Side-chain swaps in a minibinder against a winged helix-turn-helix protein

The target is a winged helix-turn-helix domain-containing protein from Micromonosporaceae.

Target sequence: MTERETAQAWAKVRSGGPQRVPPGGQTPLGVRRLVTEDAQAAWLLPELPESAGPAVLAEYGLPGNALTDPRGSLRALAACLRCCWVDPGDEIWPGVPAPLPEVAAVFAQLTPGRDQPTRHRTLLGGIRRLAAAGWLRFDERTRTVRLGPRVAAWSPLELSTLRELWRMIPAATGQQPSAGAAR

Starting binder sequence: GLSETLRIKMRRIALARSTSRENGFSSTFEDFILEFLEVYVALFPEEEREEGRRMVEEFRRELEEEEEEERRR

Computed backbone of the complex, before any changes:
């Protein structure tokens, strides 16, 4: 595989999420190859933290599509991130599970001026769209949200940028940090 | 104040984006960051919101212009 083909494969995984490929071939740098049980395909994934072992990957499943414009859903993702990535010093994925009411409380702070029935429908729709695209995993029975594997595809540069902006994401508690308040 | 803090954050984001041409931001990450900046401005005191919104809108336009230039290369 040429350096150009390697860079293209990496860029596709970074921008579009997990890529389904033939089972053979080389694995580009920064990309992990996971062969399916029937050996008829493989998934190219971003290199994952050591805590994200094969059991965690199998639990979440990996969709083949990339929903690239989750407009309106980005505030739902932000609320889920705030609840599931509790300590920004930790690896972002797999994070911790969060009950839907906690996510809804953060989402309400991110969507001022919306009435509650509209806000509720928007949040659920966003969570389901994001889950279909691999950004989240939503357990309908327990009404519990987890971060999905596409969040792990963010580069170290993207993650360090997000950590610098961490306090701009409102807390789940009743007291939200004021915009620009210094301590 | 708040507008100066926002300006500093946006400058740092732009710098981080430009320092790695091979590993720049994905478009979904840029959309995510822009949405957070819009929410952040919405939480400003009333007298600062309009300026904050203009700053984020201008930043969005700058990012779009940079993407267009990169495609022409």
């Amino acid at each position: 595989m040429t350096e150009r083909e390697t860079a293209q494969a990496w860029a596709k995984v970074r921008s579009g999420g997990p890529q389904r490929v033939p089972p053979g071939g080389q694995t580009p740098l920064g990309v992990r190859r996971l062969v399916t049980e029937d050996a008829q395909a493989a998934w190219l994934l971003p290199e994952l933290p050591e805590s994200a072992g094969p059991a965690v990957l199998a639990e979440y499943g990996l969709p083949g599509n990339a929903l690239t414009d989750p407009r309106g859903s980005l505030r739902a993702l932000a609320a889920c991130l705030r609840c599931c990535w509790v300590d920004p010093g930790d690896e972002i994925w797999p994070g911790v599970p969060a009950p839907l009411p906690e996510v809804a409380a953060v989402f309400a702070q991110l969507t001022p001026g919306r009435d509650q029935p509209t806000r509720h429908r928007t949040l659920l729709g966003g969570i389901r769209r994001l889950a279909a695209a691999g950004w989240l995993r939503f357990d309908e029975r327990t009404r519990t949200v987890r971060l999905g594997p596409r969040v792990a595809a963010w580069s170290p540069l993207e993650l360090s940028t997000l950590r610098e902006l961490w306090r701009m994401i409102p807390a789940a508690t009743g007291q939200q940090p004021s915009a620009g308040a210094a301590r | 104040g708040l507008s100066e803090t926002l300006r500093i954050k946006m400058r740092r984001i732009a710098l981080a984006r430009s320092t790695s041409r091979e590993n720049g931001f994905s478009s979904t990450f840029e959309d995510f960051i822009l949405e957070f900046l819009e929410v952040y401005v919405a939480l400003f005191p009333e007298e600062e919101r309009e300026e904050g919104r203009r700053m984020v809108e201008e930043f969005r336009r700058e990012l779009e212009e940079e993407e267009e230039e990169e495609r022409r290369r």

All structures and binding outcomes here come from computation, not from measurement.

In round 1, the variant with p.Phe25Tyr, p.Thr28Glu and p.Val39Ala shows better predicted binding than the starting binder. Tyr25 keeps the old ring's contacts with target Leu157, Glu158 and Thr161 and adds a hydrogen bond to Thr161. Glu28 reaches target Asn65 as well as Trp135, while the smaller Ala39 still meets target Arg75 and Leu110. The hydrogen bond is a plausible contributor, though the swaps arrive together. This becomes the template, the best design so far and the basis for further swaps.

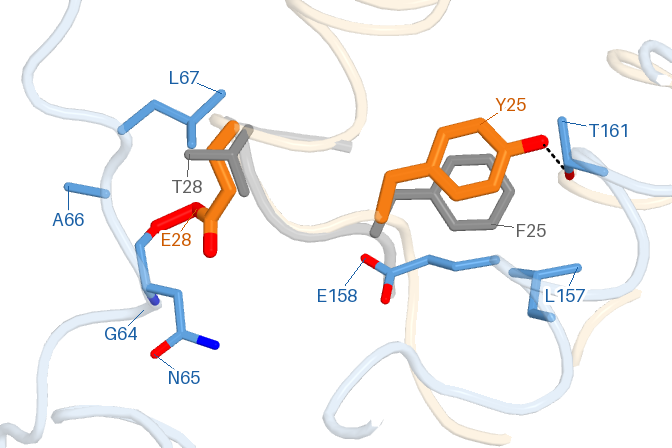
Binder p.Thr28Glu and p.Phe25Tyr near target Asn65, Leu157, Glu158 and Thr161, with old side chains gray, new ones orange and target residues blue. Dashes in these pictures mark polar contacts in a single prediction; the description keeps to bonds found in a majority of the models.

Swapped into the template in round 2, p.Tyr25Ile and p.Phe32Tyr severely impair predicted binding. No reliable bound arrangement emerges, so only the old contacts can guide us. Binder Phe32 sits among target Leu74, Leu77, Ala78, Leu81, Trp154 and Leu162, a greasy pocket where a hydroxyl could be costly to bury. Ile25, meanwhile, lacks tyrosine's ring and hydrogen-bonding group. The template stays.

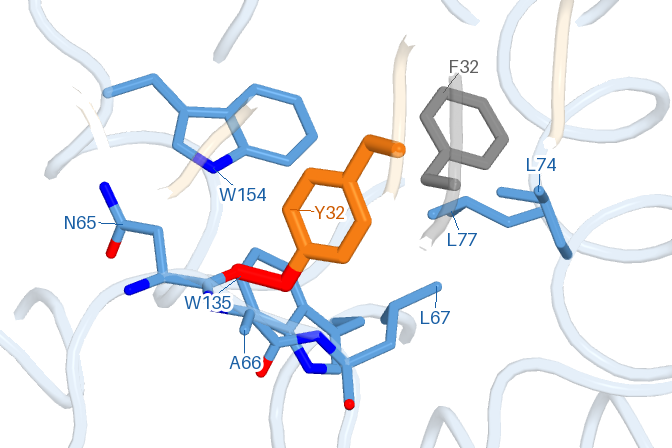
Binder p.Phe32Tyr near target Leu74, Leu77 and Trp154.

With p.Ala16Asp and p.Asn23Glu in round 3, predicted engagement with the target intensifies. Ala16, in the binder's first helix, only grazes target Leu157, whereas Asp16 hydrogen-bonds to target Thr161. Loop residue 23 goes from brushing Leu157 to having no lasting contact. The new polar link is the more visible explanation, but it is not tested alone. Both swaps join the template.

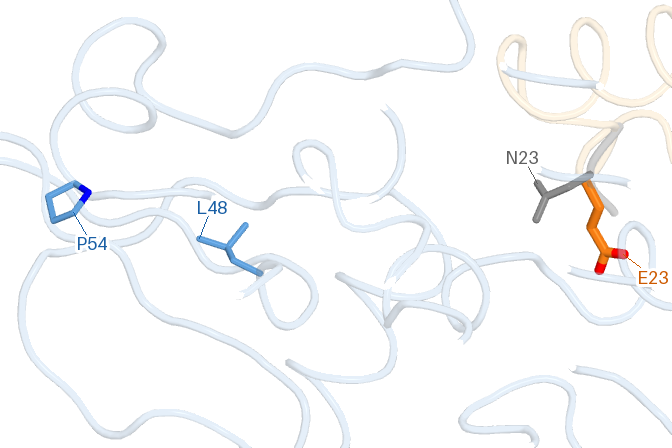
Binder p.Asn23Glu, with target Leu48 and Pro54.

For p.Arg12His with p.Phe29Tyr in round 4, predicted affinity declines sharply from the template, and the complex cannot be modelled with confidence. Binder Arg12 normally forms a salt bridge with target Glu164, which a shorter, mostly neutral histidine would struggle to keep. Binder Phe29 lies against target Trp154, Glu158, Thr161 and Leu162, where there may be no room for a hydroxyl. Neither swap is kept.

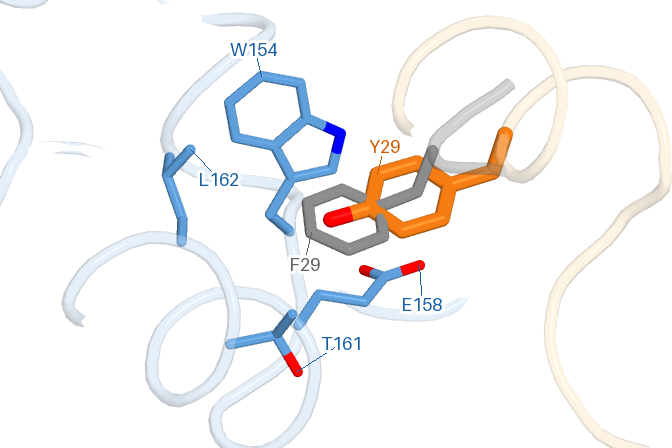
Binder p.Phe29Tyr, laid onto the earlier design's pose, near target Trp154, Glu158, Thr161 and Leu162.

Round 5's variant, p.Ala42Met with p.Leu43Gln, shows poorer predicted binding. Both positions are late in the binder's second helix. Met42 keeps alanine's contact with target Pro112 but loses Leu110, and polar Gln43 only skims target Gln109 and Pro170, against which leucine rests. Binder Lys9 and Ile13 also leave target Leu165. Reduced nonpolar packing probably accounts for the drop, and the template stands.

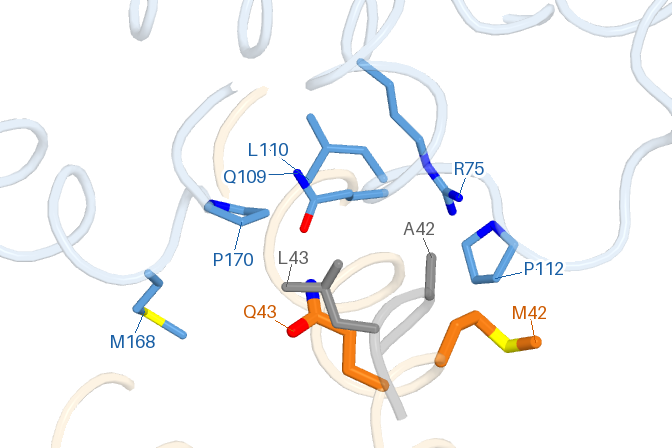
Binder p.Leu43Gln and p.Ala42Met near target Gln109, Leu110, Pro112 and Pro170.

Placed in the template in round 6, p.Glu28Ala and p.Phe32Met weaken predicted binding. Ala28 touches target Ala66 but cannot make the hydrogen bond Glu28 now has with target Asn65. Met32 retains target Leu74, Leu77 and Trp154 and picks up Leu67, yet loses Ala78, Leu81 and Leu162. A slim, flexible chain seems to fill this pocket less well than a phenyl ring. Both swaps are dropped.

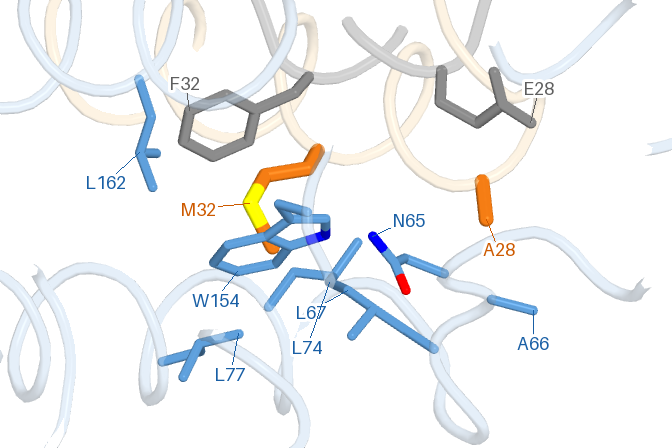
Binder p.Phe32Met and p.Glu28Ala near target Asn65, Ala66, Leu74, Leu77 and Trp154.

In round 7, with p.Ala42Asp and p.Arg49Lys, engagement is predicted to fade. Asp42 gains a salt bridge to target Arg75 but gives up Leu110. In the binder's third helix, Lys49 loses arginine's contact with target Pro112, and elsewhere binder Asp16 loses its hydrogen bond to target Thr161. The added charge pair apparently does not cover these losses, so the template is unchanged.

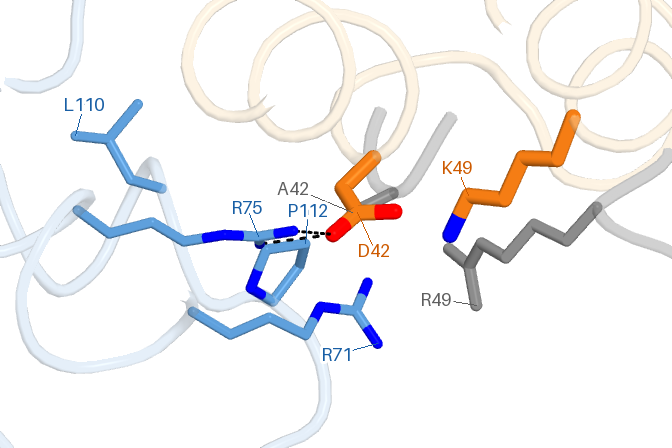
Binder p.Ala42Asp and p.Arg49Lys near target Arg75, Leu110 and Pro112.

The affinity predicted for p.Arg12Glu, p.Gly24Lys and p.Glu35Ile in round 8 falls below the template's. Glu12 puts a negative charge beside target Glu164, replacing attraction with likely repulsion. Ile35 keeps touching target Leu74 but forfeits the salt bridge to Arg75, and Lys24 only brushes the target. Binder Glu38 finds a salt bridge to target Arg71, seemingly too little compensation. None of the swaps carries forward.

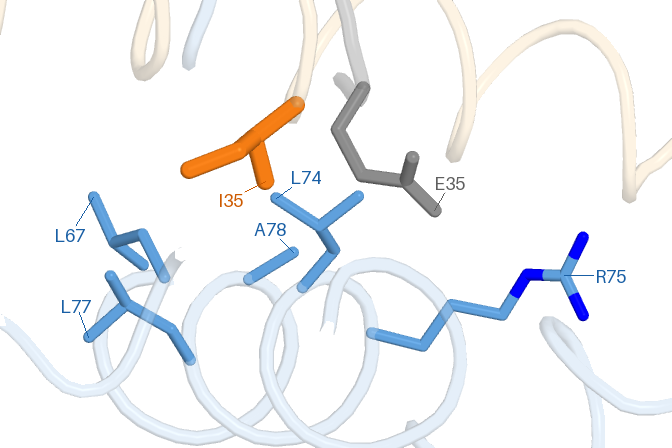
Binder p.Glu35Ile near target Leu74 and Arg75.

Round 9's p.Leu37Ile and p.Glu38Trp variant shows much poorer predicted binding. Ile37 loses leucine's faint contact with target Met168, and Trp38, like the glutamate before it, hardly reaches target Arg75. Binder Lys9, Arg12 and Arg49 each lose some packing too, but the contacts at the swapped positions do not explain so large a drop. The template stays.

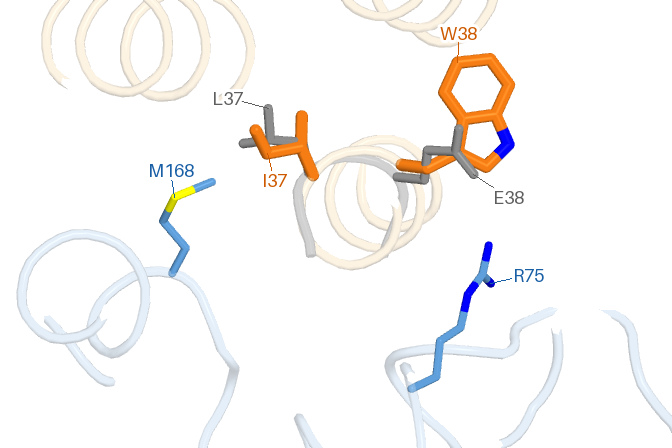
Binder p.Glu38Trp and p.Leu37Ile near target Arg75 and Met168.

Swapped into the template in round 10, p.Tyr25Phe, p.Glu28Thr and p.Ala39Val reduce predicted binding. They undo round 1. Phe25 and Thr28 still touch the target, but the hydrogen bonds to its Thr161 and Asn65 disappear, while Val39 meets the same partners as alanine. This supports the round 1 swaps as a set without singling one out, and the template retains them.

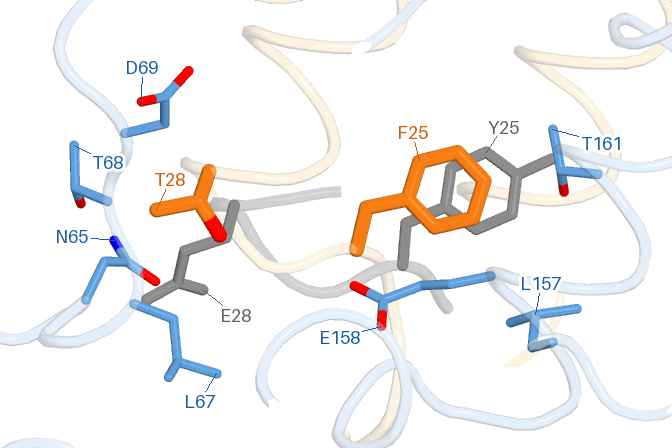
Binder p.Glu28Thr and p.Tyr25Phe near target Asn65, Leu67, Leu157, Glu158 and Thr161.

With p.Ala39Leu and p.Arg49Ala in round 11, modelled engagement fades steeply. Despite its extra bulk, Leu39 keeps only target Arg75 and loses Leu110, and Ala49 no longer reaches target Pro112. Binder Phe32 also loses target Ala78. Leucine may be too large to let the second helix sit closely, although the missing arginine could matter as well. Neither swap is adopted.

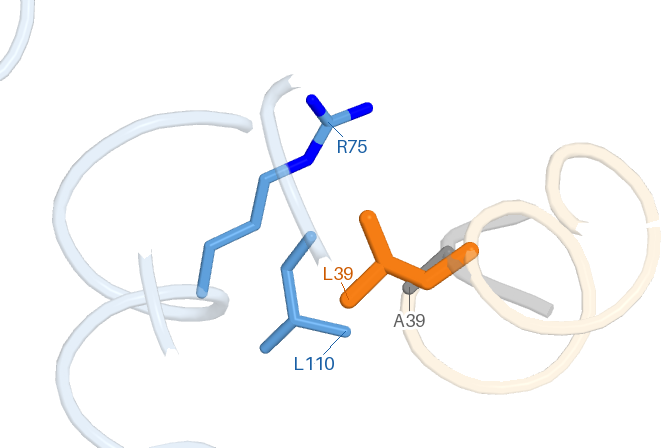
Binder p.Ala39Leu near target Arg75 and Leu110.

For p.Glu35Arg with p.Arg49Asn in round 12, predicted affinity is a step down from the template. Arg35 still touches target Leu74, but the salt bridge to Arg75 is gone, as expected when an acid becomes a base. Asn49 has no stable partner. The binder shifts on the target, with Lys9 and Ile13 leaving target Leu165. The template stands.

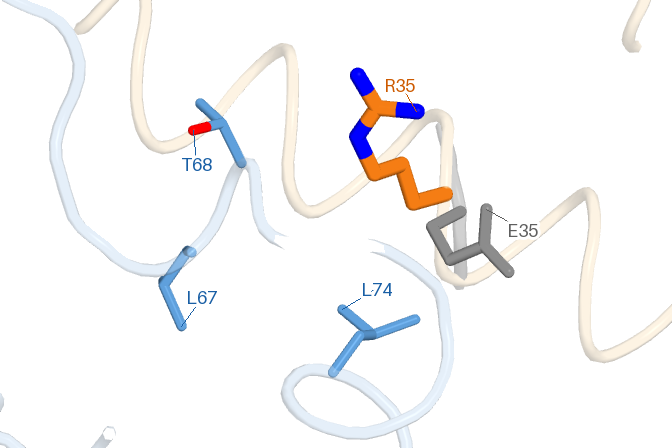
Binder p.Glu35Arg near target Leu67, Thr68 and Leu74, with the old binder laid onto the new pose.

The round 13 variant, carrying p.Tyr25Glu, p.Glu28Leu and p.Arg49Gln, shows far poorer predicted binding. Glu25 abandons target Leu157 and Thr161 and sits near the like charge of Glu158, a probable source of repulsion. Leu28 trades the hydrogen bond to target Asn65 for contact with Ala66 and Leu67, and Gln49 loses target Pro112. The binder's position changes, and all these swaps are discarded.

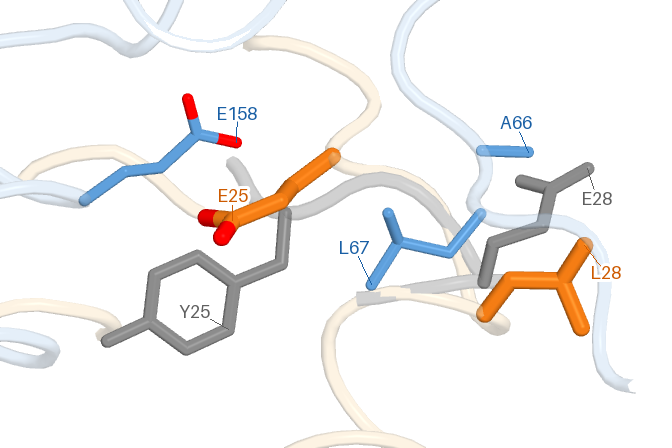
Binder p.Glu28Leu and p.Tyr25Glu near target Ala66, Leu67 and Glu158, with the old binder laid onto the new pose.

Introduced in round 14, p.Ser26Tyr, p.Phe36Ile and p.Ala42Trp leave predicted binding about the same. Tyr26 loses serine's hydrogen bonds to target Glu158. Ile36 keeps target Leu165 and Ile169 but not Ala78, and Trp42 keeps Pro112 but not Leu110. The binder resettles, and its Tyr25 leaves target Thr161. New contacts from binder Thr19, Phe32 and Leu37 to target Leu157, Leu67 and Met168, respectively, may offset the losses. The template is kept.

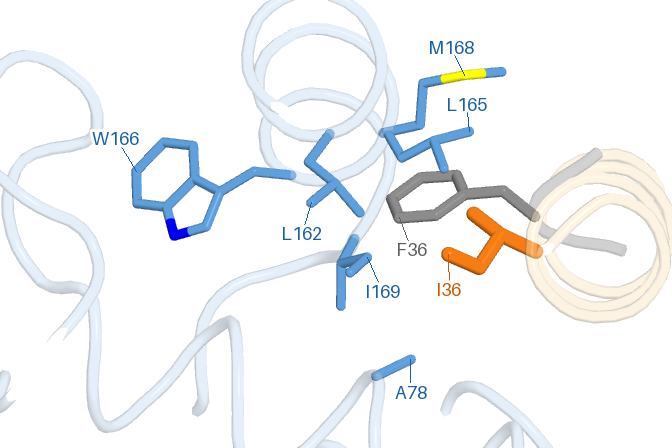
Binder p.Phe36Ile near target Ala78, Leu165 and Ile169.

With p.Arg12Glu and p.Leu37Ala in round 15, engagement is predicted to fall off sharply. Glu12 loses the salt bridge to target Glu164, and Ala37 no longer grazes target Met168. Binder Lys9 and Asp16 also lose their hydrogen bonds to the target. As in round 8, reversing this charge appears to loosen the first helix, though again it is not the only swap. The template stays.

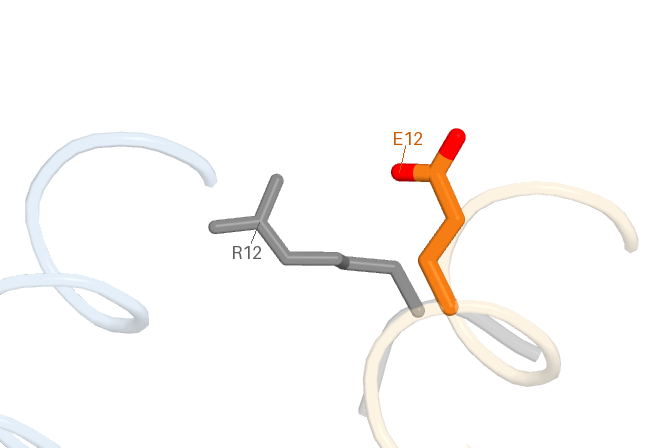
Binder p.Arg12Glu, with the old binder laid onto the new pose and no target residue close enough to draw.

The predicted affinity of p.Ser27Ala with p.Phe36Val in round 16 is an improvement over the template. Position 27 makes no lasting contact either way, and Val36 only skims target Ala78 and Ile169, where phenylalanine packs against both and Leu165. Elsewhere, binder Ile13 gains target Thr161 and Glu164, Asp16 moves its hydrogen bond to target Ser160, and Ala42 loses its contacts. Less bulk might let the first helix settle better, or Ala27 might stabilize the second, but the contacts do not decide it. This becomes the template.

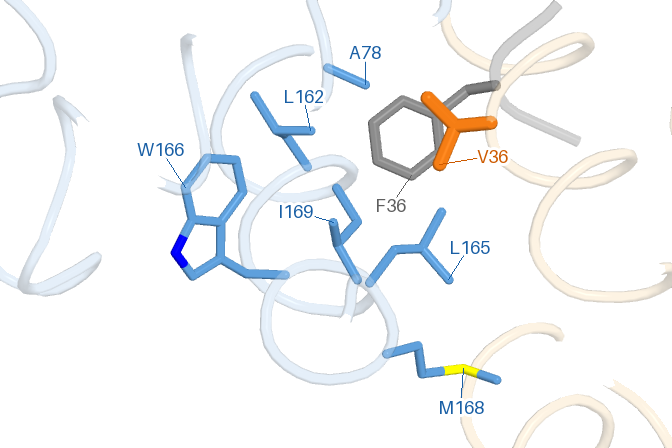
Binder p.Phe36Val near target Ala78, Leu165 and Ile169.

Round 17's p.Ser20Ala and p.Ala27Pro variant shows poorer predicted binding. Ala20 touches target Leu157 just as serine does, and Pro27 stays off the target. However, binder Lys9 loses its hydrogen bond to the backbone of target Glu164, and binder Glu22 leaves target Pro156. The effect is probably indirect, perhaps through a reshaped loop between the helices. Neither swap is kept.

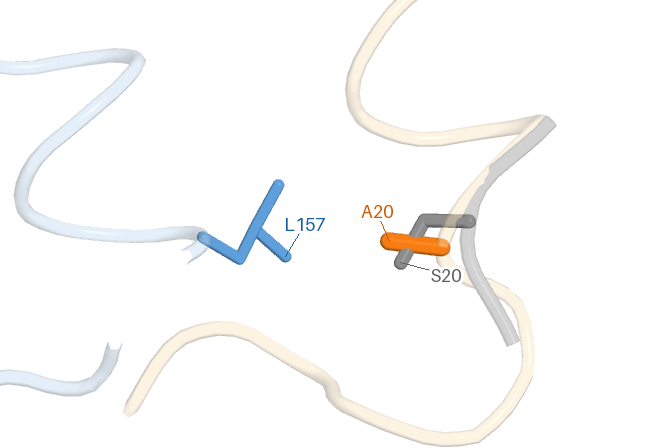
Binder p.Ser20Ala beside target Leu157.

The best design overall is the round 16 template, with a confidently modelled interface and far better predicted binding than the start. It carries p.Ala16Asp, p.Asn23Glu, p.Phe25Tyr, p.Ser27Ala, p.Thr28Glu, p.Phe36Val and p.Val39Ala.

Final binder sequence: GLSETLRIKMRRIALDRSTSREEGYSAEFEDFILEVLEAYVALFPEEEREEGRRMVEEFRRELEEEEEEERRR

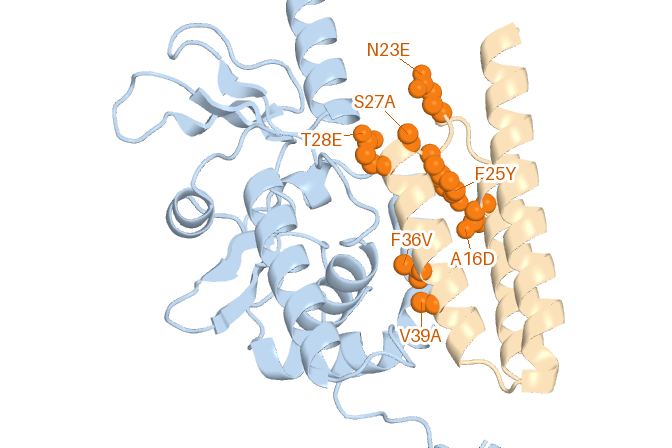
The final complex, with the target pale blue, the binder pale orange and side chains that differ from the start as orange spheres.

Since every round combines swaps, preferences at single positions are inferences. The predictions favor a nonpolar center, with binder Phe32 among target Leu74, Leu77, Ala78, Leu81 and Trp154, and binder Phe29 against Trp154, Glu158 and Thr161. Binder Ile13, Ile33 and Leu37 cover target Leu165, while Tyr40 and Leu43 meet target Met168 and Pro170. Modest side chains suffice at binder positions 36 and 39.

Around that center, the predictions favor complementary polar groups: binder Lys9 and Arg12 for target Glu164, binder Glu35 for target Arg75, and hydrogen bonds from binder Asp16, Tyr25 and Ser26 to target Ser160, Thr161 and Glu158, respectively, although round 14 shows that some of these bonds can be traded away. They also lean toward keeping binder Glu28 and Arg49, though neither is a firm contact in the final model. They disfavor designs with acids at binder positions 12 or 25, no acid at 35, tyrosine at 29 or 32, methionine at 32 or leucine at 39.